User: The target is a Streptococcus YhcH/YjgK/YiaL family protein.

Target sequence: MIYDHLLNLTHYKDINPNLDLAIDYLLSHDLRNLDIGTYHISPEVILMVQSNQLSESFDHIFEYHKKYLDIHYVIEGHEVIKLGKGDKVEVEEYLGDIGFIKCSEETSFDLRDNYIAFFFPEEAHQPNGMGSLGNYVKKGVLKVLMA

Starting binder: DKLKELMKKFLKKYLKKKFRRLKKYYKRLNDDDPDDDPDDDPDDDPDGDPEARKEFRSLMRRTYRYMQYVFNQELGVNFSNELFFSFMRQLFRQ

In silico complex, binder last:
Amino acid sequence: MIYDHLLNLTHYKDINPNLDLAIDYLLSHDLRNLDIGTYHISPEVILMVQSNQLSESFDHIFEYHKKYLDIHYVIEGHEVIKLGKGDKVEVEEYLGDIGFIKCSEETSFDLRDNYIAFFFPEEAHQPNGMGSLGNYVKKGVLKVLMA
Amino acid sequence: DKLKELMKKFLKKYLKKKFRRLKKYYKRLNDDDPDDDPDDDPDDDPDGDPEARKEFRSLMRRTYRYMQYVFNQELGVNFSNELFFSFMRQLFRQ
């Protein structure tokens, strides 16, 4: 898991070439003017621009992926995204590169002001938490194939 | 339209158990006719339990995320939770 400012992302290069491509894209493009949709940066790197309704957390159930790294970047608004930790119990079968797991502990991160969160494969996270700037967020989610 | 047909096929083919549970909870929560669902699962929780309502909301949220994630990744289709909830209300009334 990485949580850092957009301008510090060069510190995380040379880990994976698909991640390098995603970082380079984020540093060279302004996402504010992108329409809601799906953008194929490469066959291994996909950007999803979304408008999501935020909510308060209520169930302590987190999602995870086995093949893809997630990069969460808030274009407009304020989202609270959570990392799931502690004792972990699977709550249903893994399907379509997404699974769900109940976690006994959590850490919250503020996504705003060009702060970005990276979740590596197997890292439990819960997006779309209510922040301080209303019930909606415009965000970019990059899916980066790690293998 | 075409997206709703794809969502219906995906839900029935890959998430059939979840759909059956969702439909059962939905009918109980909306106080509709008692449902003689032939696929009743003996592991289902009792009616009116606050924990059962929490489980319904949780299952709805996870079902949305499954569909949004898979459809976005595999088909390049992006949809909101508003569209998902509208679709589910339509399905449950059938």

Model: All structures and binding outcomes here are computed predictions, not measurements.

User: How does the binder fare with p.Tyr66Arg, p.Asn72Trp and p.Asn81Gln?

Model: It fares better in the prediction and becomes the reference. On binder helix 2, Arg66 keeps tyrosine's packing and its hydrogen bond to target Glu93's backbone, adding a Glu92 salt bridge and backbone bonds to Leu95 and Ile98. Trp72 trades a hydrogen bond to target Thr38 for broader packing, including Ile46. Gln81, on helix 3, bonds to target Gln53's backbone. Any of these could contribute.

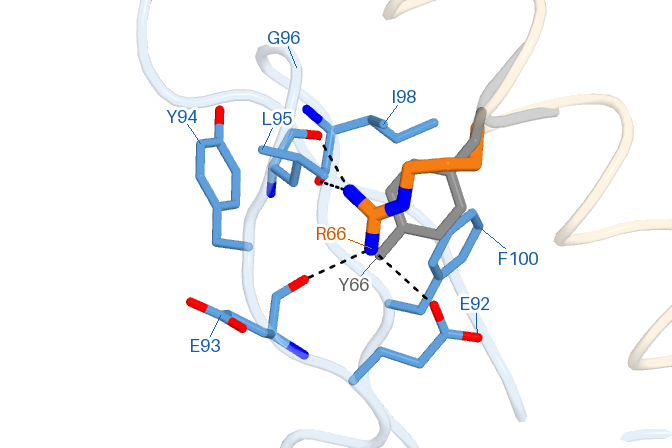
Position 66 in p.Tyr66Arg (old side chain gray, new orange) is shown with target Glu92, Glu93, Leu95 and Ile98 (blue). The close-ups each come from a single predicted structure, whose polar contacts are dashed; the text follows the consensus of the predictions, so the two can differ.

User: Is it a worse binder after p.Ser58Thr, p.Arg62Gln and p.Val70Phe?

Model: Yes, it is predicted to bind worse. In helix 2, Thr58 keeps the hydrogen bond to target Asp59, and Phe70, like valine, only grazes Gly96. Neutral Gln62 loses the salt bridge to target Glu92 and packing against Ile61 and Val91, the likeliest cost.

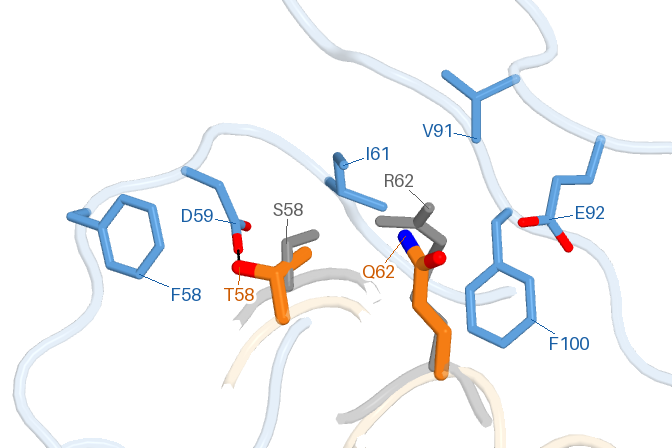
Mutations p.Arg62Gln and p.Ser58Thr are shown with target Asp59, Ile61 and Glu92.

User: Do p.Tyr14Asp, p.Tyr69Phe and p.Val70Ile leave binding better or worse?

Model: Worse, as modelled. Asp14, on helix 1, loses a hydrogen bond to target Glu92. Phe69 retains its packing but lacks the hydroxyl that bonded to target His65 and Lys143. Ile70's closer contact with target Gly96 apparently cannot compensate.

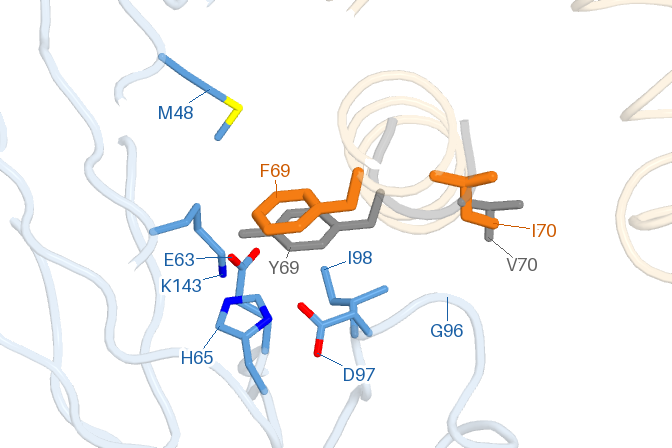
Mutations p.Tyr69Phe and p.Val70Ile are shown with target His65, Gly96 and Lys143.

User: How does the mutant with p.Arg61Lys, p.Tyr64Leu and p.Gln81Leu rank?

Model: Far below the reference in predicted binding. Arg61, on helix 2, forms a salt bridge with target Asp59 and bonds to Ile61's backbone; lysine loses both, suggesting that charge alone is insufficient. Leu81 also forfeits the bond to target Gln53. Neither residue at binder position 64 makes lasting contact.

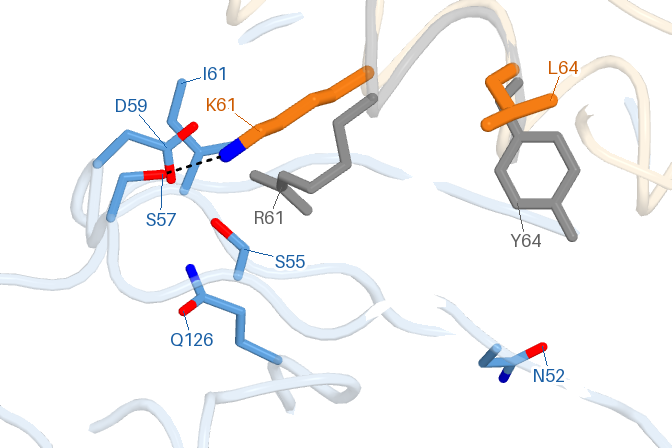
Mutations p.Arg61Lys and p.Tyr64Leu are shown with target Asp59 and Ile61.

User: Do p.Ser58Lys, p.Arg61Ala and p.Asn78His damage binding?

Model: They do; predicted binding suffers badly. The binder cannot be placed reliably, so its new contacts are unknown. The replaced Ser58 and Arg61 held target Asp59, while the binder's loop residue Asn78 bonded to Thr38. Alanine cannot reproduce arginine's polar contacts, a plausible cause.

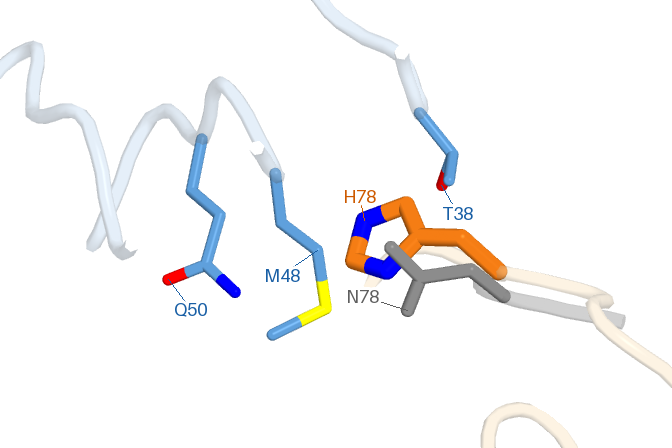
Mutation p.Asn78His is shown with target Thr38, Met48 and Gln50.

User: Do p.Asp35Ile, p.Gln73Glu and p.Leu91Met bring stronger binding?

Model: Yes, stronger binding is predicted, making this the reference. On helix 2, Gln73 lay against target Asp97; Glu73 instead pairs with positively charged Lys67 and rests on Gly96. That salt bridge is the likeliest explanation, since binder positions 35 and 91 stay off the interface.

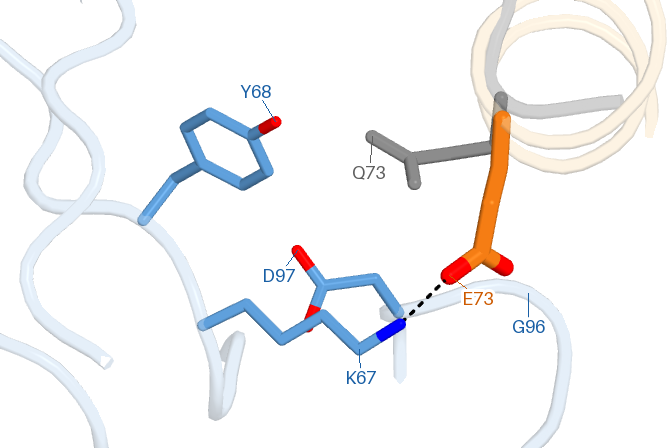
Mutation p.Gln73Glu is shown with target Lys67, Gly96 and Asp97.

User: How does the mutant with p.Arg57Tyr, p.Arg65Tyr and p.Glu73Gln fare?

Model: Far worse, the model predicts. Along helix 2, Tyr57 gains packing on target Phe58, and Tyr65 reaches Pro127 and Asn128. However, Tyr65 gives up the salt bridge to target Glu63, and Gln73 the one to Lys67. These charge pairs seem to outweigh the added contacts.

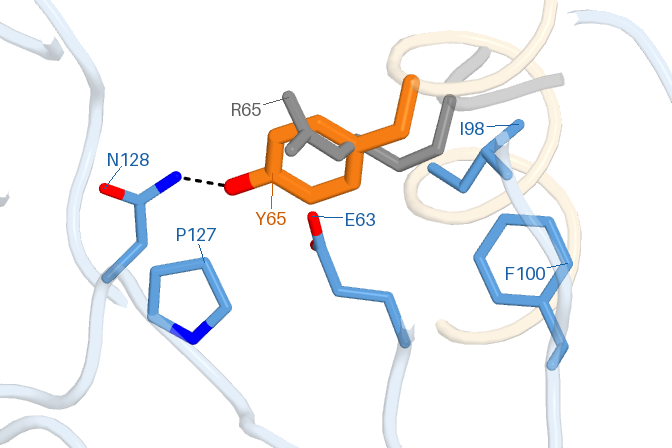
Mutation p.Arg65Tyr is shown with target Glu63, Phe100, Pro127 and Asn128.

User: Is it a worse binder after p.Ser58His, p.Arg61Leu and p.Trp72Arg?

Model: Yes, far worse in the prediction. His58 still bonds to target Asp59. Leu61 loses contact, whereas arginine touches target Phe58 in this reference. Arg72 abandons tryptophan's packing on target Thr38, His40 and Ile46 and brings positive charge near Lys143, probably causing repulsion.

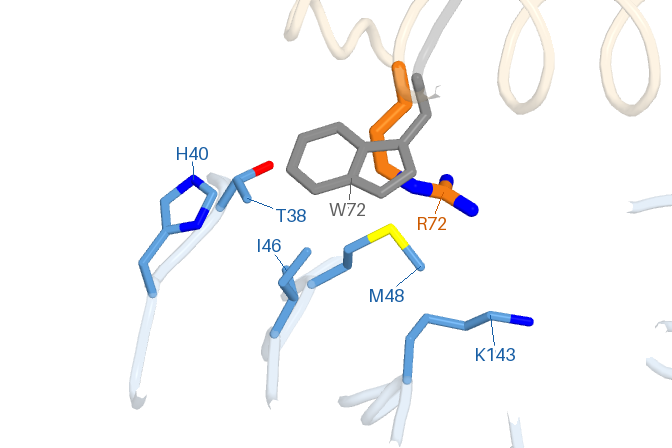
Mutation p.Trp72Arg is shown with target Thr38, His40, Ile46 and Lys143.

User: Do p.Tyr69Gln, p.Val70Leu and p.Asn78Met leave binding better or worse?

Model: Better, as computed, so this becomes the reference. Gln69 exchanges hydrogen bonds to target His65 and Lys143 for bonds to the Gly96 and Asp97 backbone, an option phenylalanine lacked. Leu70 and Met78 turn glancing contacts into hydrophobic packing on target Leu95 and Met48, respectively. Their separate contributions are unresolved.

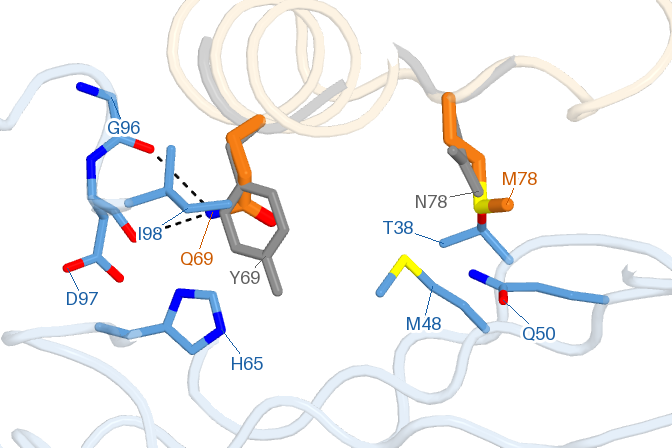
Mutations p.Tyr69Gln and p.Asn78Met are shown with target Met48, Gly96 and Asp97.

User: Where does the mutant with p.Tyr14Leu, p.Arg66Met and p.Phe85Met rank?

Model: Below the reference, by prediction. Met66 preserves arginine's packing but loses the salt bridge to target Glu92 and the backbone bonds, suggesting that hydrophobic contact is not enough. Leu14 loosens its contact with target Leu95, and Met85, on helix 3, no longer brushes Gln53.

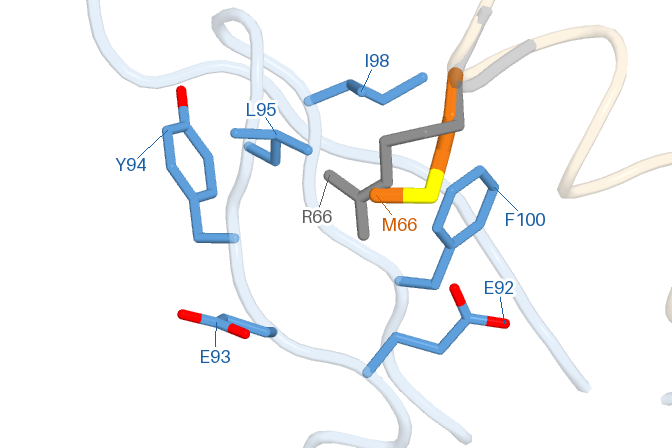
Mutation p.Arg66Met is shown with target Glu92, Glu93, Leu95 and Ile98.

User: Do p.Pro46Ser, p.Arg57Lys and p.Glu82Gln damage binding?

Model: They don't; predicted binding is about level, and the reference stays. Binder loop position 46 remains off the interface, and Lys57 loses only a faint contact with target Ser57. Gln82, on helix 3, gains a bond to target Ser51's backbone without evident net benefit.

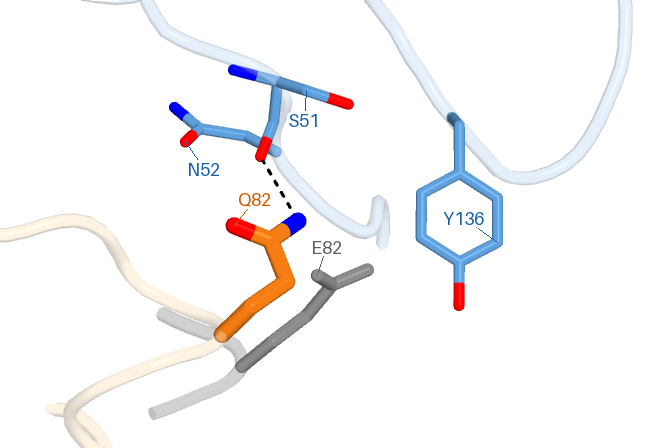
Mutation p.Glu82Gln is shown with target Ser51 and Asn52.

User: Do p.Arg62Val, p.Leu70Lys and p.Glu73Leu bring stronger binding?

Model: No, modelled binding weakens. Short Val62 still touches target Phe100 but loses Ile61 and the Glu92 salt bridge. Charged Lys70 leaves hydrophobic target Leu95, and Leu73 cannot pair with target Lys67. Each loss could matter.

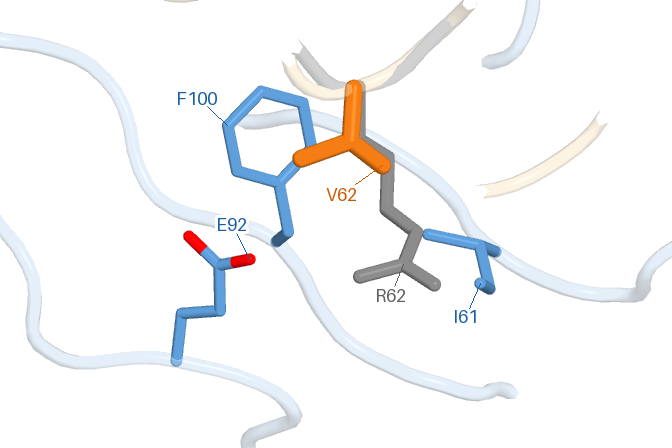
Mutation p.Arg62Val is shown with target Ile61, Glu92 and Phe100.

User: How does the binder fare with p.Arg61Glu, p.Arg66Ser and p.Gln81Met?

Model: Far worse, as predicted. Glu61 bonds to target Ser55 instead of Asp59, whose negative charge it now shares. Ser66 appears too short for arginine's network, only skimming target Ile98 and Phe100. Met81 loses the bond to target Gln53.

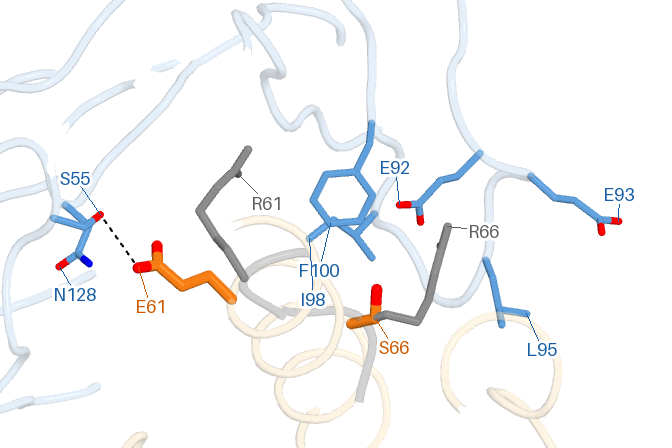
Mutations p.Arg66Ser and p.Arg61Glu are shown with target Ser55, Glu92 and Ile98.

User: Is it a worse binder after p.Arg61Gln, p.Met78Leu and p.Gln81Glu?

Model: Yes, it is expected to bind far worse. Gln61 lies against target Phe58, losing the Asp59 salt bridge and Ile61 backbone bond. Leu78 shifts from target Met48 to Gln50. Glu81 also loses the bond to target Gln53, perhaps because it lacks glutamine's hydrogen-bond donor.

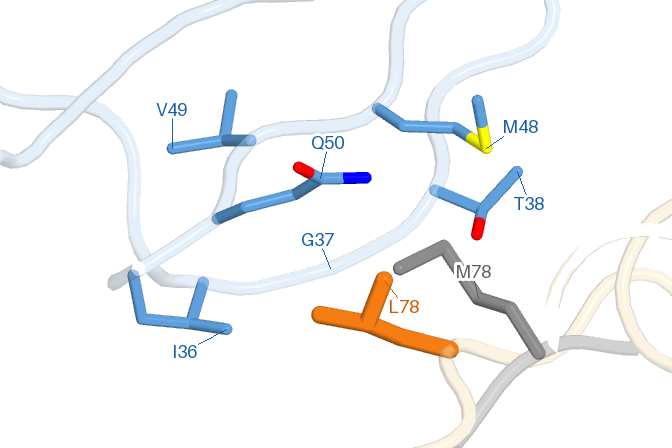
Mutation p.Met78Leu is shown with target Met48 and Gln50.

User: Do p.Arg62Tyr, p.Arg66Glu and p.Glu82Leu leave binding better or worse?

Model: Much worse in the prediction, with no dependable binding arrangement. Both replaced arginines paired with target Glu92, and Glu66 would presumably repel it. Binder Glu82 had no lasting contact, making its replacement a less likely cause.

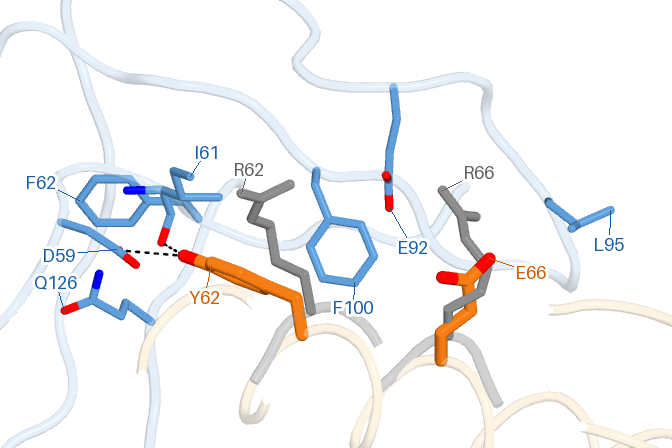
Mutations p.Arg66Glu and p.Arg62Tyr are shown with target Glu92, Leu95 and Phe100.

User: How does the mutant with p.Arg66Lys, p.Trp72Gly and p.Glu73Met rank?

Model: Far below the reference in predicted binding. Lys66 keeps the salt bridge to target Glu92 but loses backbone bonds to Leu95 and Ile98. Gly72 bonds to target Thr38 through its backbone, but sheds tryptophan's packing and may destabilize the helix. Met73 swaps the salt bridge with target Lys67 for packing on Met48, Tyr68 and Lys143.

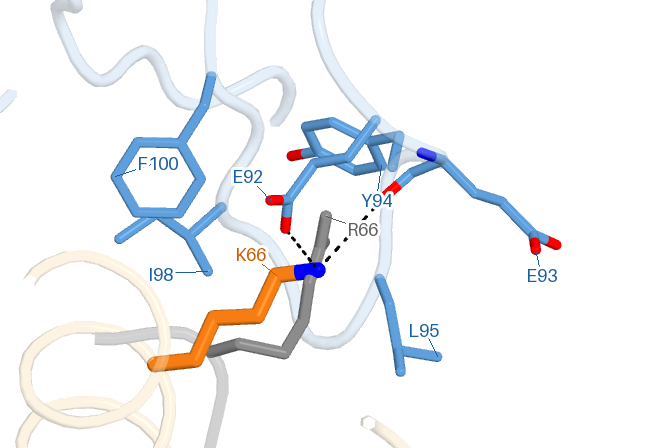
Mutation p.Arg66Lys is shown with target Glu92, Glu93, Leu95 and Ile98.

User: Which design is best overall?

Model: The reference carrying p.Tyr66Arg, p.Asn72Trp, p.Asn81Gln, p.Asp35Ile, p.Gln73Glu, p.Leu91Met, p.Tyr69Gln, p.Val70Leu and p.Asn78Met. It is predicted to bind far better than the starting binder, with a confidently modelled interface.

Final sequence: DKLKELMKKFLKKYLKKKFRRLKKYYKRLNDDDPIDDPDDDPDDDPDGDPEARKEFRSLMRRTYRRMQQLFWEELGVMFSQELFFSFMRQMFRQ

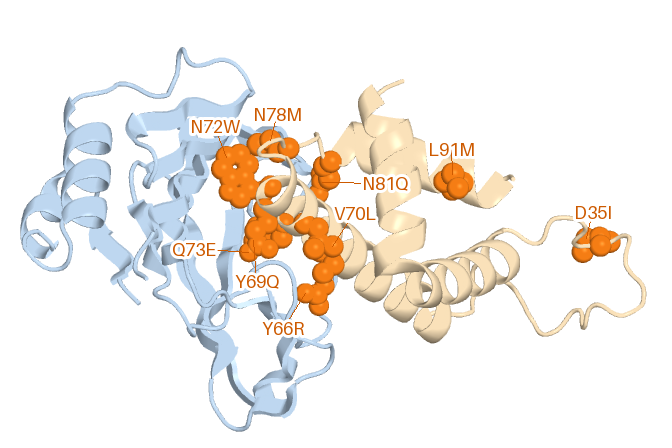
The final complex shows the target in pale blue, the binder in pale orange and side chains differing from the start as orange spheres.

User: What does this target want from a binder?

Model: The predictions favor an interface carried by binder helix 2, with arginines facing the target's acidic residues: Arg61 at Asp59, Arg65 at Glu63, and Arg62 and Arg66 at Glu92. Arg61 and Arg66 also bond to the target's backbone, which lysine reproduces incompletely at best. Binder Glu73 supplies the opposite charge for target Lys67.

They also favor hydrogen-bonding glutamines at binder positions 69 and 81, a large aromatic at 72 over target Thr38, His40 and Ile46, and hydrophobic side chains at 70 and 78 against target Leu95 and Met48.

They disfavor replacing the interface arginines, shrinking Trp72, trading salt bridges for packing, and placing like charges near target Asp59, Glu92 or Lys143. Because mutations always come in groups, each individual preference remains an inference.